Side-chain changes in a nanobody designed against a DUF4440 protein

We begin with a 118-residue nanobody, modelled with all three of its CDR loops against a DUF4440 domain-containing protein from Pseudomonadota. The structures and binding effects I describe are all computed predictions, and none comes from an experiment.

Here is the target: MNGIETIARYEAALRDAMLANDVVTLSELIDDDLVFTAPDGQVLSKDDDLDAHRARLLRLHRLDIIETRSRRVGEMVVTVTKAELSGHFGSTPIDGQFAYTRLWRASGARWRVIAGHASRIG

And here is the starting design: EVQLVESGGGLVQPGGSLTLSCAASGFTFSNRKKAWYRQAPGKKRELVAAILLYNYKHYMDSVKGRFTISRDNAKNSVYLQMNSLRAEDTAVYYCARLSFSKYEPDSWGQGTLVTVSS

The predicted pose of the binder on its target:
């Protein structure tokens, strides 16, 4: 199974964990050295991202993957996942399409996100 | 260079109030977690309150309900409102920036003394 097919499964697992605020699964999918830029421009560490889920600051009712594109870059895979989101971040409603660019790195038999960026589409 | 400058310390009677301020420079203020620590004579420095990203706040048990941490991103400032002060709150109070990847200080101010005495 090549890295491209495997990453699609990891993107789906990440989506499921985000929707459920499943901190245990998120912690397994995210590298300890994560750098993630949220749609508001805030740069988050792994602990910052997990804390937002643990506190249920991000509460999604819908996270529907529209498409995922992947490209191998050396020993890593870059993904762009477009998704339809609805829910809240704190008291701020979320509704619309978002693009997640992620950099995945192999770690033993698993892949982990080491960097990412989310942008609102439109 | 990262700089954190505390102010607002002083002598206050038990039951009184003080507001501590911390002016920050040398880094992008809104992107970093901050905290107040204190050190009483002969004691280890201890966390008092932290303000995390998205205004998430954490307090030590003994100050919960009496102290409030806040920030003003426009002024690059962190505050500690201290109400119902007690003798055991006497300490040097330090503003700190927490490291990006861990909840531990990577930069400190010089401190401001708070004395609670009748």
């Amino acid at each position: 199974m090549n890295g491209i097919e495997t990453i699609a499964r990891y993107e789906a697992a990440l989506r499921d964990a985000m929707l459920a605020n499943d901190v245990v699964t998120l912690s397994e999918l995210i590298d300890d050295d994560l750098v993630f830029t949220a749609p508001d421009g805030q740069v988050l560490s792994k602990d910052d991202d997990l804390d937002a889920h643990r506190a249920r600051l991000l509460r999604l009712h819908r996270l529907d993957i529209i498409e995922t594109r992947s490209r191998r870059v050396g020993e890593m895979v870059v993904t762009v996942t477009k998704a339809e989101l609805s829910g809240h971040f704190g008291s701020t409603p979320i509704d619309g399409q978002f693009a997640y660019t992620r950099l995945w790195r192999a770690s033993g038999a698993r892949w982990r996100v080491i960097a990412g960026h989310a942008s609102r589409i439109g | 260079e990262v700089q954190l400058v505390e102010s607002g310390g002083g002598l206050v009677q038990p039951g009184g109030s003080l507001t501590l301020s911390c002016a920050a420079s040398g880094f992008t203020f809104s992107n970093r977690k901050k905290a107040w620590y204190r050190q009483a004579p002969g004691k280890k420095r201890e966390l008092v309150a932290a303000i995390l990203l998205y205004n998430y706040k954490h307090y030590m048990d003994s100050v919960k309900g009496r102290f409030t941490i806040s920030r003003d991103n426009a002024k690059n400032s962190v505050y500690l409102q201290m109400n119902s002060l007690r003798a055991e709150d006497t300490a040097v109070y330090y503003c700190a920036r927490l490291s990006f990847s861990k909840y531990e200080p990577d930069s400190w101010g010089q401190g401001t003394l708070v004395t609670v005495s009748s």

Numbering runs sequentially along each chain, without an antibody scheme. In CDR1, the binder's K33 forms a salt bridge with D48 on a target helix. In CDR2, L53 rests against target Q42 and D48, and Y56 against target A55. Between them, Y54 hydrogen-bonds to target D40 and nestles among D40, Q42, L44, L57 and F89. In CDR3, F100 lies along target V43, L44 and S45, with a backbone hydrogen bond to S45, while Y103 meets target D47 and D51 and hydrogen-bonds to the latter.

Each mutant is made from, and compared with, the best design so far, which I call the parent sequence.

1. F100L renders the binder far less sticky toward the target in the prediction. Phenylalanine covers the target's V43 to S45 stretch, where a strand runs into a loop. With leucine, the binder has no reliable placement, so we can only infer that this branched side chain is a poor substitute for a flat ring.

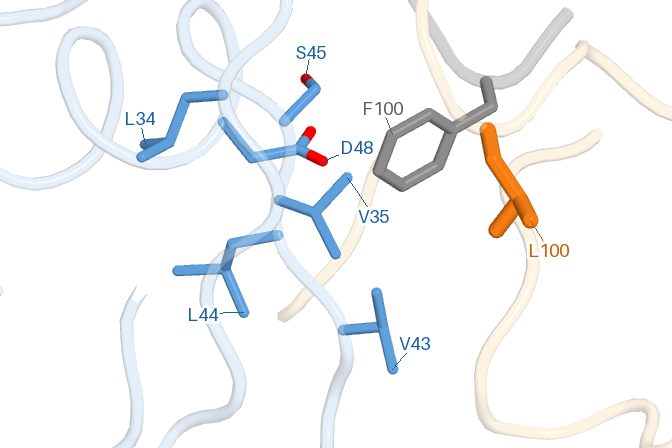
F100L is shown near target V43, L44 and S45, with the old side chain gray, the new one orange and target residues blue. These views use one predicted model apiece and draw its polar contacts as dashes; the description keeps to bonds found in a majority of the models.

2. The predicted outcome of S101H for engagement of the target is an improvement. Serine only grazes target S45 and D47, whereas histidine settles against D33 in a target loop. A larger polar side chain plausibly suits that acidic neighbour, and S101H joins the parent sequence.

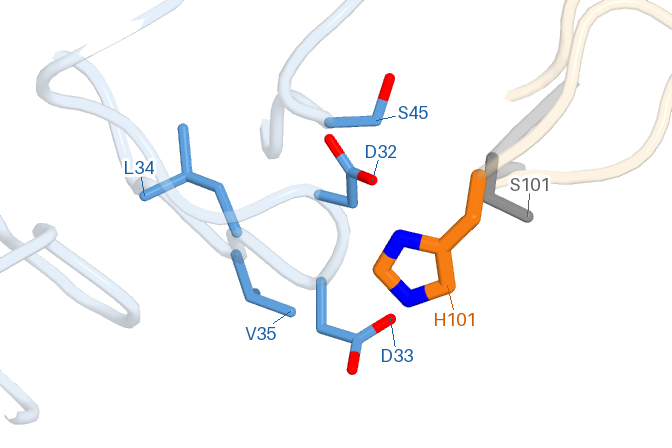
S101H is shown beside target D32, D33 and S45.

3. Computed against the parent sequence, H101Y is roughly flat for binding. Tyrosine keeps the contact with target D33 and also reaches V35, but the extra surface brings no evident benefit. We keep histidine.

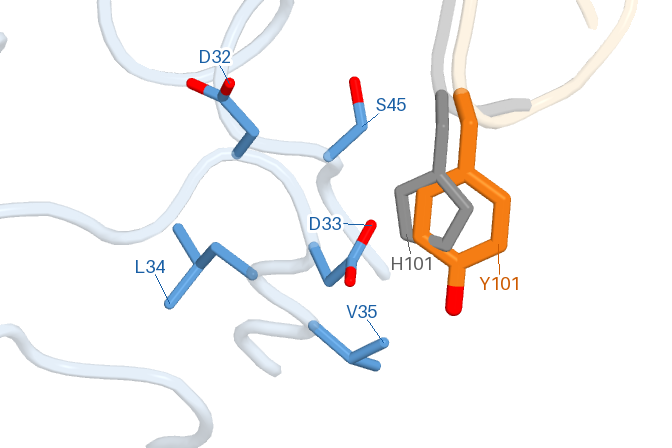
H101Y appears with target D33 and V35.

4. H101A makes the modelled binder much less sticky. The ring that meets target D33 is gone, and no dependable pose emerges. Since serine does support a pose, alanine may suffer from lacking both reach and polarity.

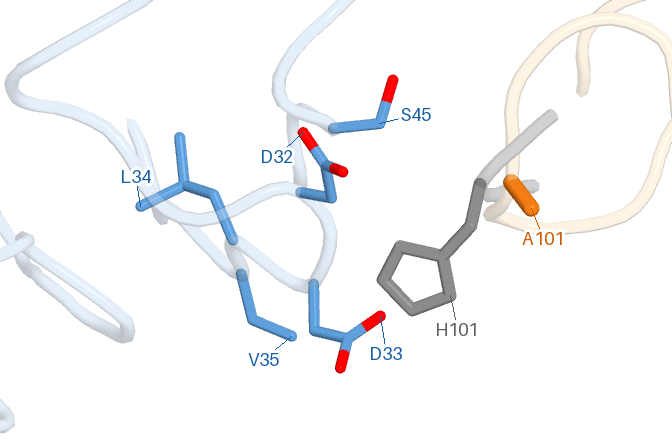
H101A is drawn near target D33, L34 and V35.

5. For H58K and K102R together, the expected outcome is better engagement. Binder H58 has no lasting contact, but lysine forms a salt bridge with target D51, despite the target's positive R54 nearby. Binder K102 just brushes target D47, while arginine pairs with target D33 and hydrogen-bonds to the D32 backbone. Binder Y56 also gains contact with D51. Both new side chains suit an acidic surface, though we cannot divide the credit, and both are carried forward.

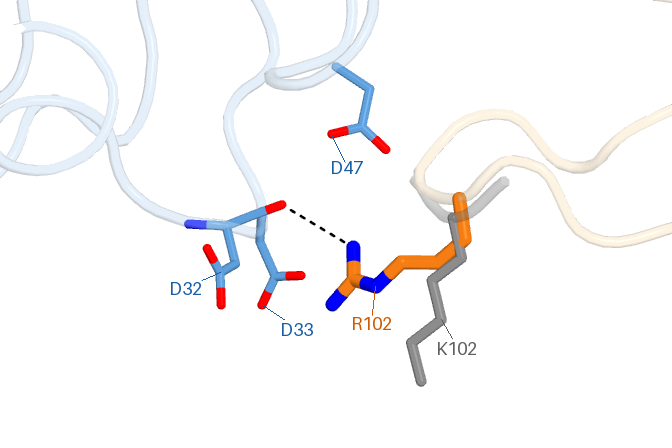
K102R is shown with target D32, D33 and D47.

6. Set against the new parent sequence, K33Q is computed to be strongly negative for binding. Lysine lies against target D48 and pairs with its charge. Glutamine can hydrogen-bond but is neutral, and the mutant cannot be placed with confidence, which suggests the charge matters.

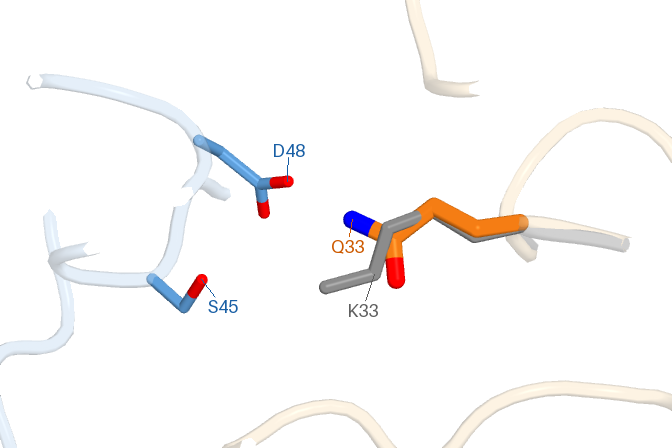
K33Q, laid onto the earlier design's pose, appears with target S45 and D48.

7. R102Y with Y103F leaves the binder less sticky, by prediction. Tyrosine at 102 hydrogen-bonds to target D33, but gives up the salt bridge and the bond to the D32 backbone. Phenylalanine at 103, lacking a hydroxyl, loses the hydrogen bonds to target D51 and the D47 backbone, and scarcely reaches D47. Binder K33 also loses its close fit against target D48. Either mutation could be responsible, and we keep neither.

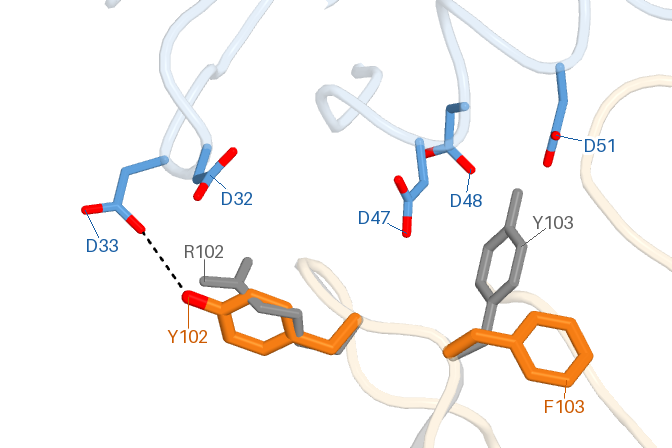
R102Y and Y103F are drawn with target D32, D33, D47 and D51.

8. The modelled outcome of K33L is a large loss of engagement. Leucine offers hydrocarbon bulk but cannot replace the salt bridge to target D48, and again there is no trustworthy pose. Nonpolar surface alone seems insufficient here.

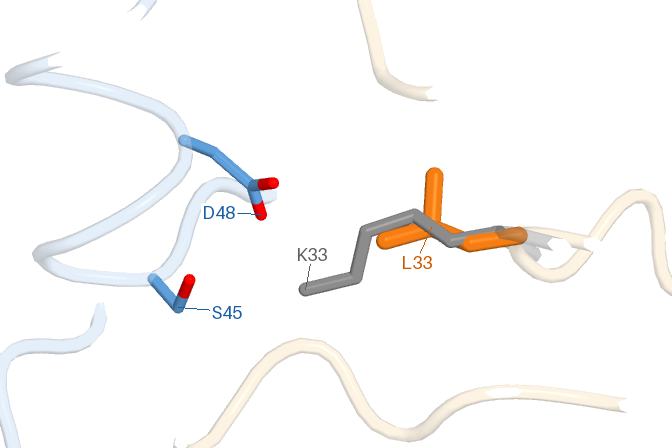
K33L, laid onto the earlier design's pose, is shown near target S45 and D48.

9. Computed against the parent sequence, F100S is negative for binding. Serine only skims target S45 and D48, losing both the ring's contact along V43 to S45 and the backbone hydrogen bond. The ring may help hold the binder's backbone where that bond can form.

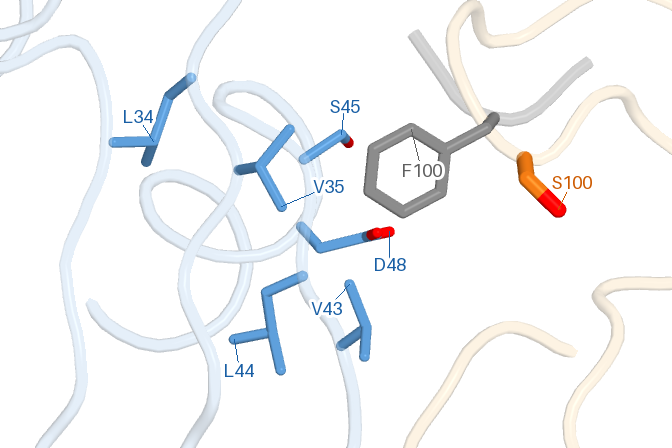
F100S appears with target V43, L44, S45 and D48.

10. Y54H is predicted to make the binder far less sticky. Histidine still touches target L57 and F89 and now hydrogen-bonds to Q42, but it loses D40 and L44. Elsewhere, binder K33 and L53 lose their snug contacts with target D48 and Q42, respectively, and binder K58 loses its salt bridge. I infer that tyrosine's reach helps seat its neighbours too.

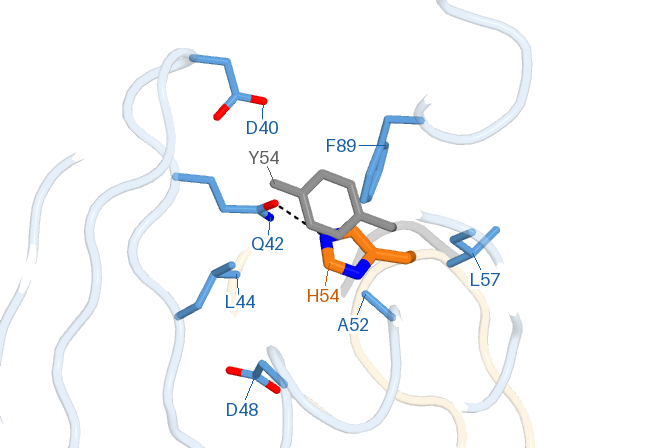
Y54H is shown among target D40, Q42, L44, L57 and F89.

11. For Y56H, the predicted outcome is a loss of engagement. Tyrosine spans D51 and A55 on the target helix, while the smaller, polar histidine meets only A55. Binder K33 also sits less closely on target D48, and binder R102 loses its bond to the target's D32 backbone. Poorer coverage of the helix is a plausible cause.

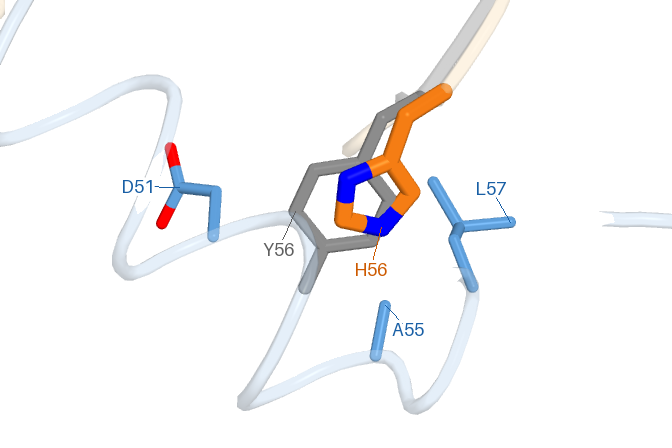
Y56H is drawn beside target D51, A55 and L57.

12. Compared with the parent sequence, K33N comes out strongly negative for computed binding. Short, neutral asparagine cannot reproduce lysine's salt bridge to target D48, and the binder finds no convincing position. With glutamine and leucine faring likewise, the missing positive charge is the likeliest explanation.

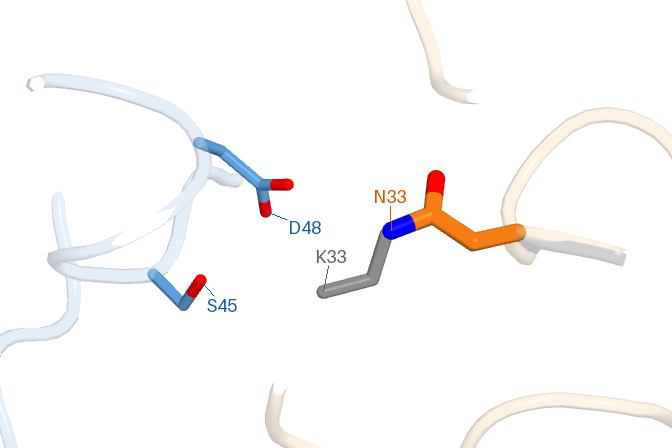
K33N, laid onto the earlier design's pose, is drawn with target S45 and D48.

13. F100N with R102K renders the modelled binder less sticky. Asparagine gives up the ring's hold on target V43 to S45 and makes only glancing contact with S45 and D48. Lysine keeps arginine's charge but neither of its links to target D32 and D33, and binder H101 loses D33 as well. We cannot say how much of the cost belongs to each mutation.

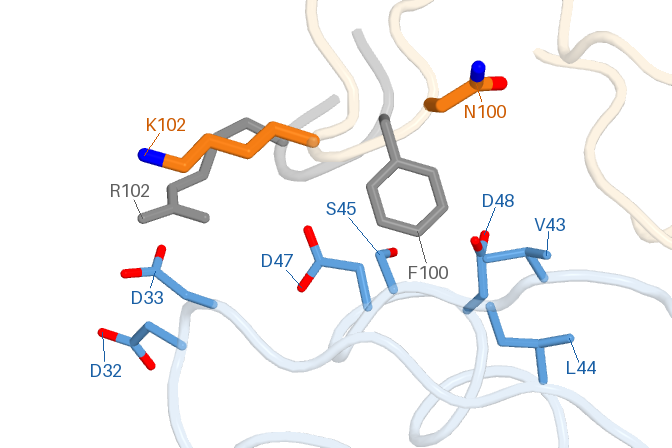
F100N and R102K appear with target D32, D33, V43, L44 and S45.

14. We return to H101Y, now alongside binder K58 and R102, and the expected outcome is a loss of engagement. Both rings rest on target D33, so the contacts do not explain the drop. The same mutation is about neutral in the earlier parent sequence, which suggests that its surroundings matter.

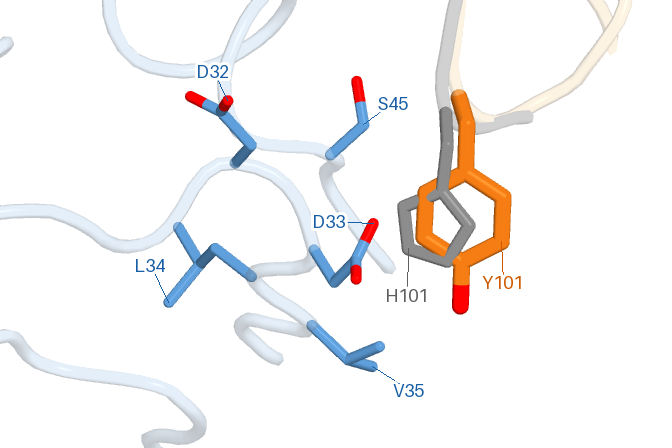
H101Y is shown near target D32, D33 and V35.

15. Computed against the parent sequence, the binder mutation Y54R is negative for binding. Arginine forms a salt bridge with target D40 and keeps Q42, L44 and F89, but loses L57. Binder K33 and L53 again loosen against target D48 and Q42. A new charge pair apparently cannot make up for tyrosine's fit in this partly hydrophobic site.

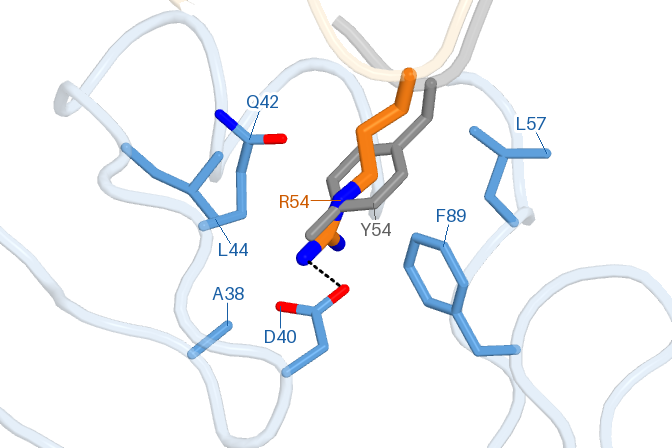
Y54R is drawn among target D40, Q42, L44, L57 and F89.

16. Y56L makes the binder stickier in the prediction. Leucine keeps target D51 and A55 and adds L57, so a branched hydrocarbon probably suits this patch better than either polar ring. That comes despite looser contact of binder K33 with target D48 and binder Y54 with target D40, and a lost hydrogen bond from binder Y103 to the target's D47 backbone. Y56L enters the parent sequence.

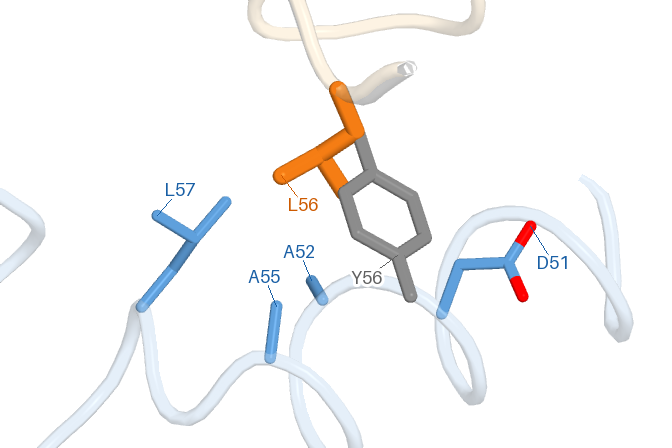
Y56L appears beside target D51, A52, A55 and L57.

17. The computed outcome of R32S in the binder is improved engagement. Neither side chain makes steady contact with the target, so the effect seems indirect. Binder K33 and Y54 regain their close fit against target D48 and D40, and binder R102 gains a backbone hydrogen bond to target D47. Perhaps a smaller residue lets the loops settle. We keep R32S.

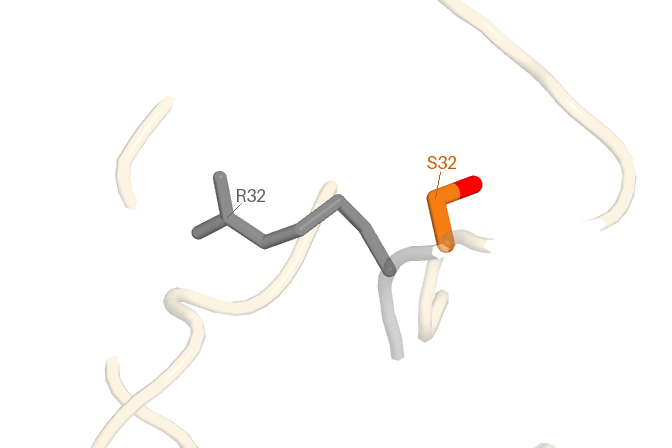
R32S is shown with no target residue close enough to draw.

The best design therefore carries R32S, Y56L, H58K, S101H and K102R. Its predicted binding is far better than that of the starting design, and its interface is modelled with confidence.

Here is its sequence: EVQLVESGGGLVQPGGSLTLSCAASGFTFSNSKKAWYRQAPGKKRELVAAILLYNLKKYMDSVKGRFTISRDNAKNSVYLQMNSLRAEDTAVYYCARLSFHRYEPDSWGQGTLVTVSS

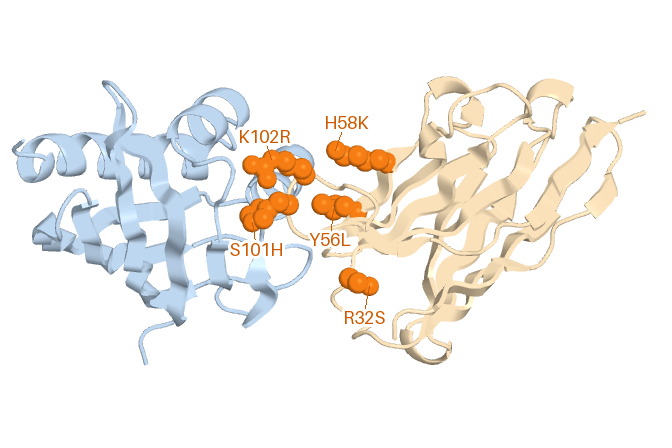
The whole final complex is shown with the target pale blue, the binder pale orange and the side chains that differ from the start as orange spheres.

So what does this target want? The predictions favor positive and polar side chains facing its aspartates. The clearest case is binder K33 opposite target D48. They also favor binder H101 and R102 at target D33, binder K58 at target D51, and binder Y103 hydrogen-bonding along the acidic helix, although positions 58, 102 and 103 change only in paired mutations.

For the less polar patches, they favor phenylalanine at binder position 100 over target V43 and L44, tyrosine at 54 reaching from target D40 to L57 and F89, and leucine at 56 beside target A55 and L57. Just off the interface, they prefer serine to arginine at binder position 32. On these predictions, the choices to avoid in the binder are a neutral residue at 33, loss of the ring at 100, alanine at 101, histidine at 54 or 56, and arginine at 54, even with the salt bridge it offers.